Scientist: Our target is a bacterial DNA-binding protein, and the binder is a nanobody.

Target sequence: MPKTKNLGIDLTPPAEVALAAEKGLALRRKYKRGGTNVGVARARDLKGRKSLSTQTIKRMVYFFQRHEIDKQAENFGNEDDPSAGYVAWLLWGGDPGRAWAEKLAAEIKASEGKPKDG

Starting nanobody: QVQLQESGGGLVQPGGSLRLSCAASGFTLSNYPMSWVRQAPGEGREWVSDIGPRYGFTFYADSVKGRFTIARDNVKNTLYLLMDSLKSDDTAVYYCARVAPGGSDDEDDYDHWGQGTQVTVSS

Co-folded model of the target and the binder:
């Protein structure tokens, strides 16, 4: 089993992603809103800086693409009265997580070399 | 104005194959996450597969992983579900659906559905 060549991509969350996830967990505890059990589990893995699977990176990209519209809410980014969408955004790694996942998405797509998307 | 039209269903023996198509109009397929969802008689809807926008990452329910393939043809603006090694448990109406933006972080919500196409796997 080739351990690194197809997977020469570092899938460990950077520190700034872990910090965003930690903030998401703190805000969720304080305000009792945002995210689901999946989002909480994601945040725990990101906060712990556990090496992720490529499947998880793909799901992060999917989450951020689906939830871009949440940034239009007036309370998005407001830590003193956060929108549910902002809390969820942070649980998934926030803007640092989005940037990180998008960077990895291009590398993962190239390494898979296969899907027909015209 | 958004429309989704499925086709390609039919009767097939166990172990057989089918290719479902979903022609989309009124929007560009590659800009939205798209799903196949199925509903067996007397059952709730069961998610089958997703394809994400732009990168086209694919996701599958465990029950179909390794047997089904979701694909997108951006020139024809058409979504496909290639089904191999069909089993009687795959008998259902298959819908293509457009994933709505926002919503739950662990459940897709859909803003448009096709009419469905029947797949029947019988011995």
């Amino acid at each position: 089993m080739p351990k690194t060549k197809n997977l020469g991509i570092d899938l460990t969350p950077p520190a700034e992603v872990a910090l965003a996830a930690e903030k998401g967990l703190a805000l969720r505890r304080k305000y009792k809103r945002g995210g689901t059990n999946v989002g909480v589990a994601r945040a725990r893995d990101l906060k712990g800086r556990k090496s992720l699977s490529t499947q998880t990176i793909k799901r992060m990209v999917y989450f951020f693409q689906r939830h871009e519209i949440d940034k239009q809410a007036e309370n998005f980014g407001n830590e003193d009265d956060p929108s549910a969408g902002y809390v969820a955004w942070l649980l998934w790694g926030g803007d640092p997580g989005r940037a990180w996942a998008e960077k990895l998405a291009a590398e993962i797509k190239a390494s898979e070399g296969k899907p027909k998307d015209g | 104005q958004v429309q989704l039209q499925e086709s390609g269903g039919g009767l097939v023996q166990p172990g057989g194959s089918l290719r479902l198509s979903c022609a989309a109009s009124g929007f560009t397929l590659s800009n939205y996450p798209m799903s196949w969802v199925r509903q067996a008689p007397g059952e709730g809807r069961e998610w089958v597969s997703d394809i994400g926008p732009r990168y086209g990452f694919t996701f599958y329910a465990d029950s179909v992983k390794g047997r089904f393939t979701i694909a997108r043809d951006n020139v024809k603006n058409t979504l496909y579900l290639l089904m191999d090694s069909l089993k009687s448990d795959d008998t259902a109406v298959y819908y293509c659906a457009r994933v709505a933006p926002g919503g739950s972080d662990d459940e897709d919500d859909y803003d448009h559905w096709g009419q469905g196409t029947q797949v029947t796997v019988s011995s």

Where on the target does it sit?

Colleague: On a mostly helical surface around target Y62 and R66. Numbering runs sequentially along each chain, with no antibody scheme. In the binder's CDR2 loop, Y55, F57 and F59 cover a patch that includes target K58, V61, Y62 and A105. CDR3 gathers around target R66, while its D105 reaches target T36 and W92. Every structure and binding outcome here is computed, and none is measured.

Scientist: Call the best design so far the template. What does the binder mutation D50E do to it?

Colleague: Predicted affinity decreases sharply. Binder D50, in CDR2, hydrogen-bonds to target Y62, whereas the mutant has no reliable placement on the target. Glutamate keeps the charge but adds a methylene, so this bond probably depends on reach.

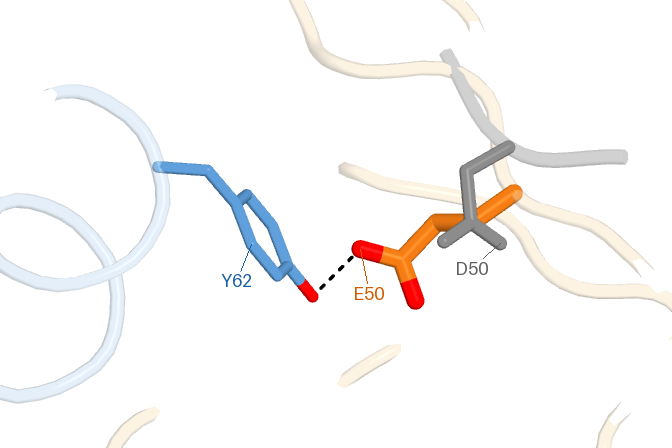
Binder D50E beside target Y62, with the old side chain in gray, the new one in orange and the target in blue. Throughout, dashed lines are the polar contacts of just the one model drawn; the text counts only contacts that most of the models share.

Scientist: What about F57L with S104Y?

Colleague: That mutant is expected to be a much weaker binder. Binder F57 lies against target K58, V61, A105 and K109, and binder S104 makes a backbone hydrogen bond to target R66. The mutant's position is uncertain. Leucine may cover too little, or tyrosine may crowd CDR3, but the effects can't be separated.

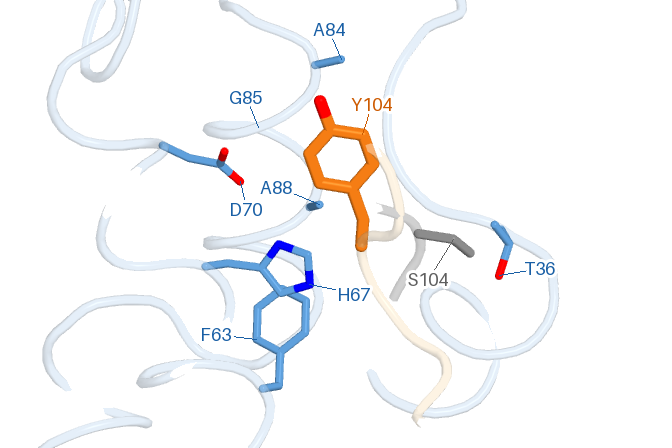
Binder S104Y among target residues including T36, F63, H67 and D70.

Scientist: And R54K?

Colleague: It is predicted to bind more tightly and becomes the template. Arginine and lysine both only graze target Q65 from CDR2. Elsewhere, binder A100 gains a backbone hydrogen bond to target R66, and binder D108 stops resting against target Y62. These contacts don't clearly explain the gain.

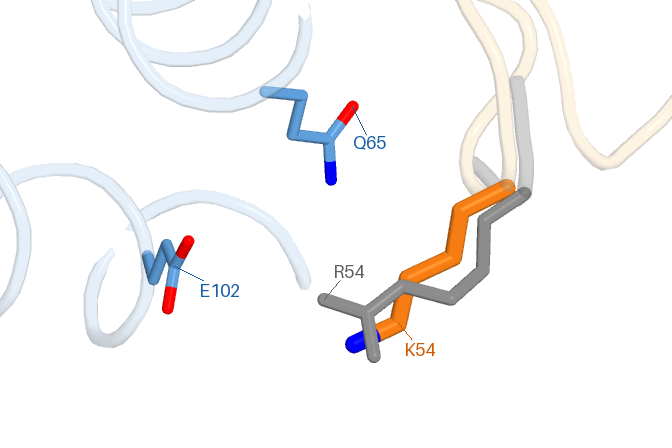
Binder R54K near target Q65 and E102.

Scientist: How does Y55S fare?

Colleague: It is predicted to be very harmful. The binder's tyrosine sits against target V61 and A105, with a backbone hydrogen bond to target K109. With serine, no dependable complex emerges. Keeping a hydroxyl apparently can't replace the ring that covers those nonpolar side chains.

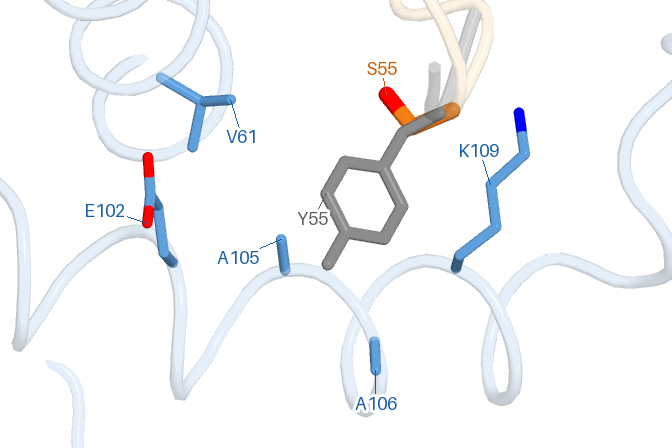
Binder Y55S, laid onto the template's pose, with target V61, A105 and K109.

Scientist: Suppose D50E is paired with Y55R.

Colleague: Predicted affinity falls steeply. In the template, binder D50 engages target Y62 and binder Y55 covers target V61 and A105; the mutant can't be placed with confidence. A charged arginine may suit that patch poorly, but D50E alone already gives a large predicted loss.

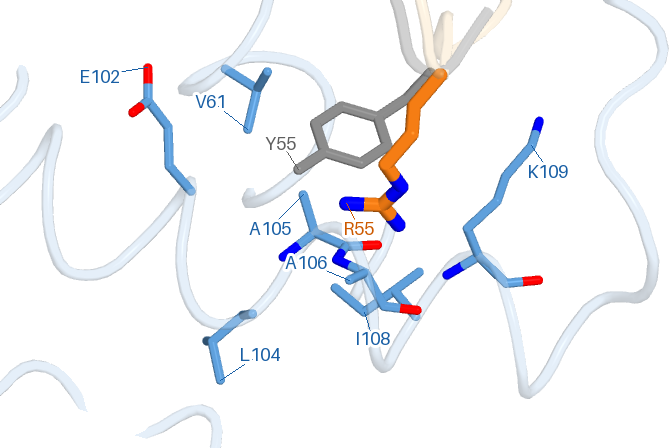
Binder Y55R, laid onto the template's pose, with target V61, E102, A105 and K109.

Scientist: What happens with G102S and G103A?

Colleague: The mutant is predicted to bind far more weakly. In CDR3, G102 shares a backbone-to-backbone hydrogen bond with target R66, and G103 brushes target H67 and D70. Neither replacement keeps a consistent contact, and binder A100 loses its bond to target R66. The loop may need glycine's small size or backbone freedom.

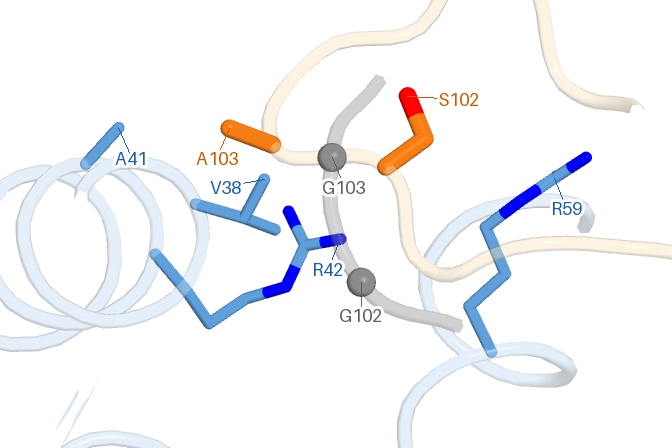
Binder G102S and G103A near target V38, A41, R42 and R59, with the old binder laid onto the new pose.

Scientist: And D108Y?

Colleague: Predicted affinity increases, so Y108 joins K54 in the template. Binder D108 contacts target Y62 and R66 in the starting design, but has no lasting partner in the R54K template. Tyrosine lies against target R66, plausibly because an aromatic ring suits arginine's flat, charged group. Binder P53 gains contacts with target Y62 and Q65, and binder K54 forms a salt bridge with target E102, while binder V99 and A100 release target R66.

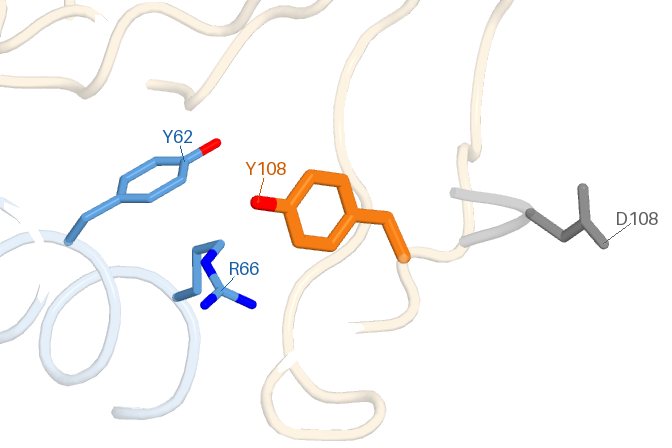
Binder D108Y beside target Y62 and R66, with the old binder laid onto the new pose.

Scientist: What comes of P33I with E107R?

Colleague: The pair is predicted to be helpful, and both are carried forward. In CDR1, isoleucine touches target Y62 and R66, as proline does. In CDR3, E107 has no stable contact, whereas R107 makes a backbone hydrogen bond to target R66. Binder G52 and F57 gain backbone bonds to target Y62, F57 trades target V61 for I108, and binder P53 loses its bond to target Q65. Neither mutation can be credited alone.

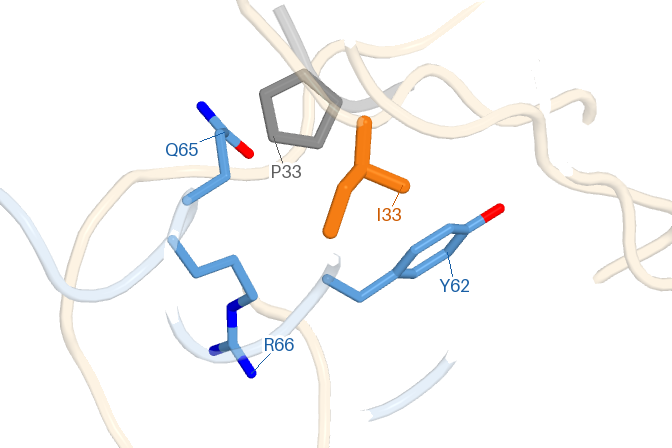
Binder P33I with target Y62, Q65 and R66.

Scientist: How about D50G with G52L?

Colleague: A much weaker binder is expected. Both binder residues hydrogen-bond to target Y62 in the template, and the mutant finds no convincing pose. Removing the carboxylate could cost one bond, and leucine's bulk could disrupt the other, though their shares are unknown.

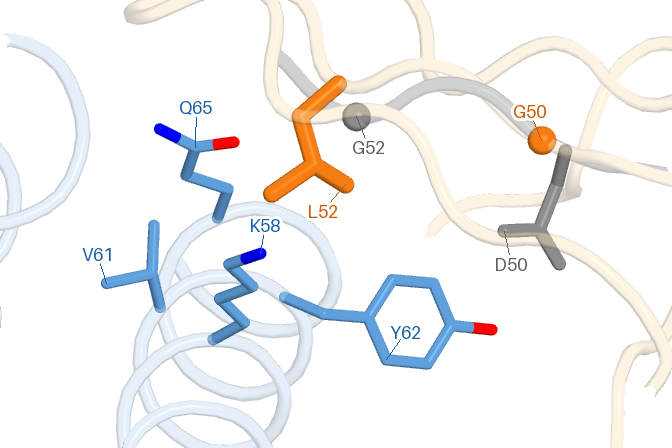
Binder D50G and G52L with target K58, V61, Y62 and Q65.

Scientist: What does Y55K do?

Colleague: Predicted affinity decreases greatly. Binder Y55 now lies against target V61, E102, A105 and A106, and hydrogen-bonds to E102's side chain and backbone. Lysine could in principle pair with that glutamate, yet no trustworthy complex appears. As with serine, the missing ring is a likely cause.

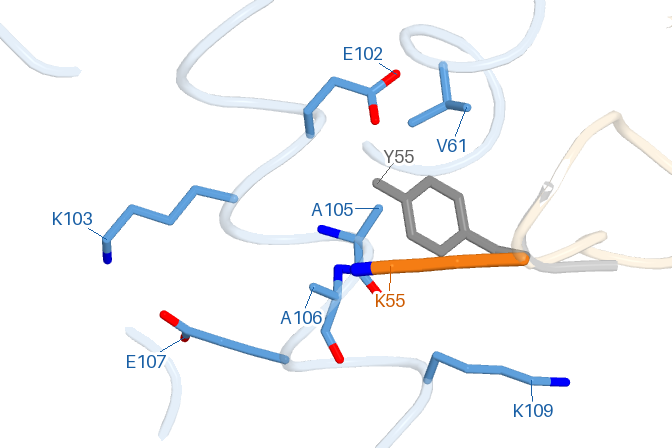
Binder Y55K, laid onto the template's pose, with target V61, E102, A105 and A106.

Scientist: And F57A?

Colleague: It is predicted to be severely harmful. Binder F57 spans target K58, A105, I108 and K109, and the alanine mutant has no well-defined placement. The lysines' hydrocarbon stems extend this nonpolar surface, and a methyl group is probably too small to cover it.

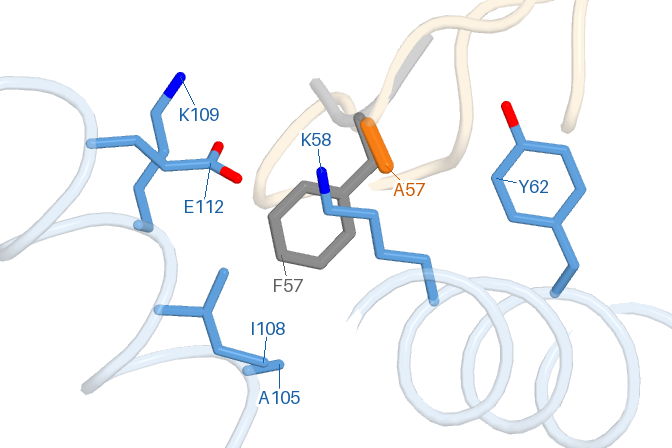
Binder F57A, laid onto the template's pose, with target K58, A105, I108 and K109.

Scientist: What about G103A by itself?

Colleague: This mutant is predicted to bind much more weakly. Binder G103 skims target R66 and H67, and alanine skims only H67. Binder D105 also loses a hydrogen bond to the backbone of target G39. Such small changes hardly account for the drop, but the loop's shape may depend on glycine. This mutation could also explain the earlier result with G102S.

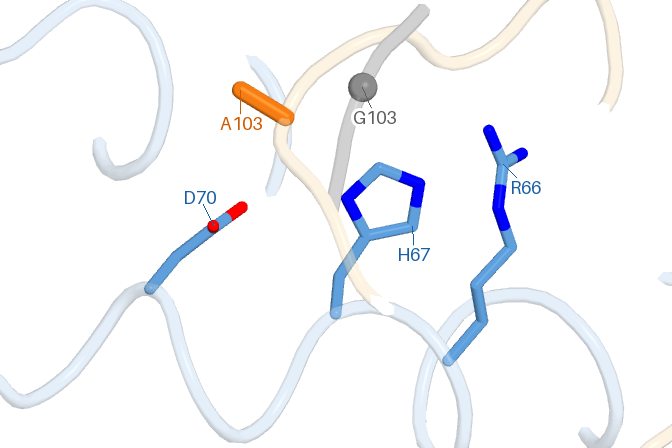
Binder G103A near target R66, H67 and D70.

Scientist: How does S104Q compare?

Colleague: Predicted affinity is about unchanged, and the template keeps serine. Glutamine preserves the backbone hydrogen bond to target R66 and adds contact with target T36. A backbone bond can survive a side-chain swap, and an added contact need not bring a benefit.

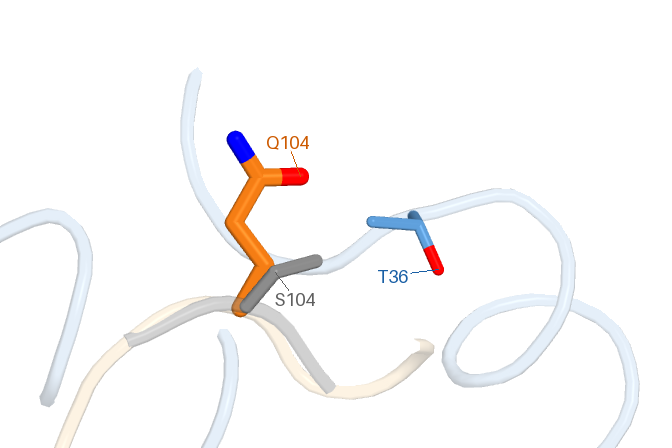
Binder S104Q beside target T36.

Scientist: And N31T with Y108P?

Colleague: That is expected to be a weaker binder. In CDR1, N31 makes a backbone hydrogen bond to target Q65, while threonine holds no regular contact. Binder P108 still touches target R66, but lacks an aromatic face and restricts the backbone. Either mutation could be responsible.

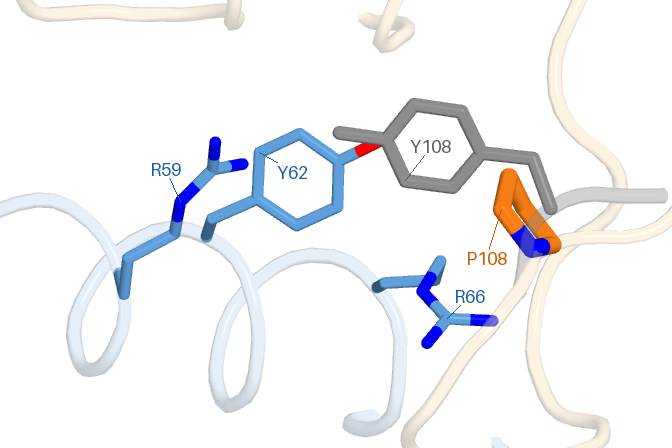
Binder Y108P with target R59, Y62 and R66.

Scientist: What happens with I51D and Y55D?

Colleague: Together they are predicted to be very harmful. Binder position 51 only grazes target Y62 either way. Binder D55 keeps the backbone bond to target K109 but loses tyrosine's other contacts. Binder K54 also loses its salt bridge, and binder F57 leaves target I108 and K109. Aspartate may be repelled by target E102, while I51D might unsettle CDR2.

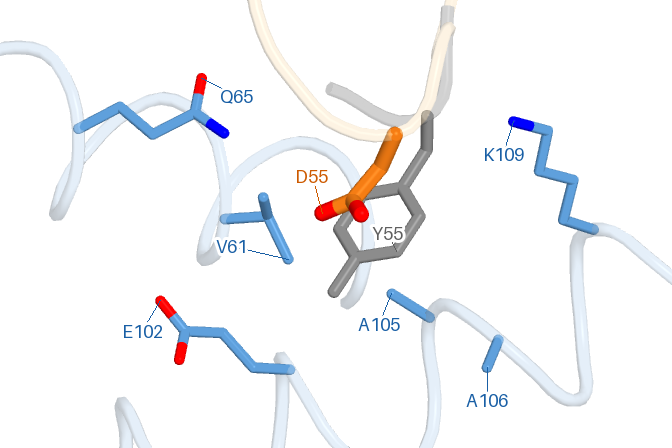
Binder Y55D with target V61, E102, A105 and K109.

Scientist: Which design comes out best overall?

Colleague: The one carrying P33I, R54K, E107R and D108Y. It is predicted to bind far more tightly than the start, with a confidently modelled interface.

Its sequence: QVQLQESGGGLVQPGGSLRLSCAASGFTLSNYIMSWVRQAPGEGREWVSDIGPKYGFTFYADSVKGRFTIARDNVKNTLYLLMDSLKSDDTAVYYCARVAPGGSDDRYDYDHWGQGTQVTVSS

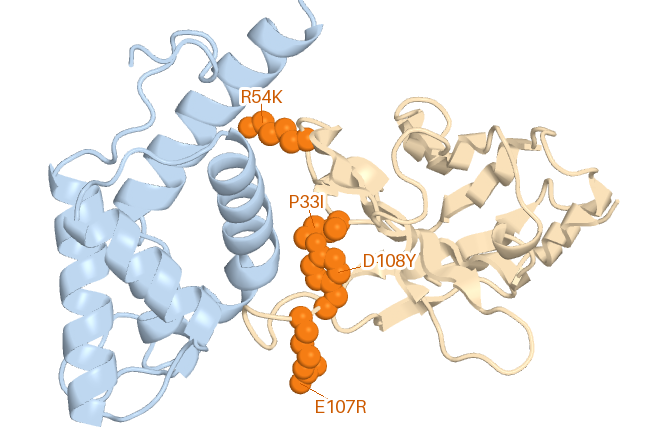
The whole final complex, with the target pale blue, the binder pale orange and the side chains that differ from the start as orange spheres.

Scientist: So what does this target want from a binder?

Colleague: The predictions favor aromatic rings in CDR2: tyrosine at 55 to cover target V61 and A105 and bond to target E102, and phenylalanine at 57 against target K58, I108 and K109. Around target Y62, they favor keeping the binder's short, acidic D50 and, with less certainty, its small G52.

Around target R66, they favor tyrosine at binder 108 and backbone hydrogen bonds from a CDR3 that retains its glycines, especially G103. Binder K54 is preferred over arginine, while I33 and R107 are supported only as a pair. Binder F59 and D105 make broad contacts but are never varied, and position 104 accepts glutamine without predicted gain.

The predictions argue against lengthening binder D50, swapping the rings at 55 and 57 for small or charged side chains, and adding even a methyl at 103.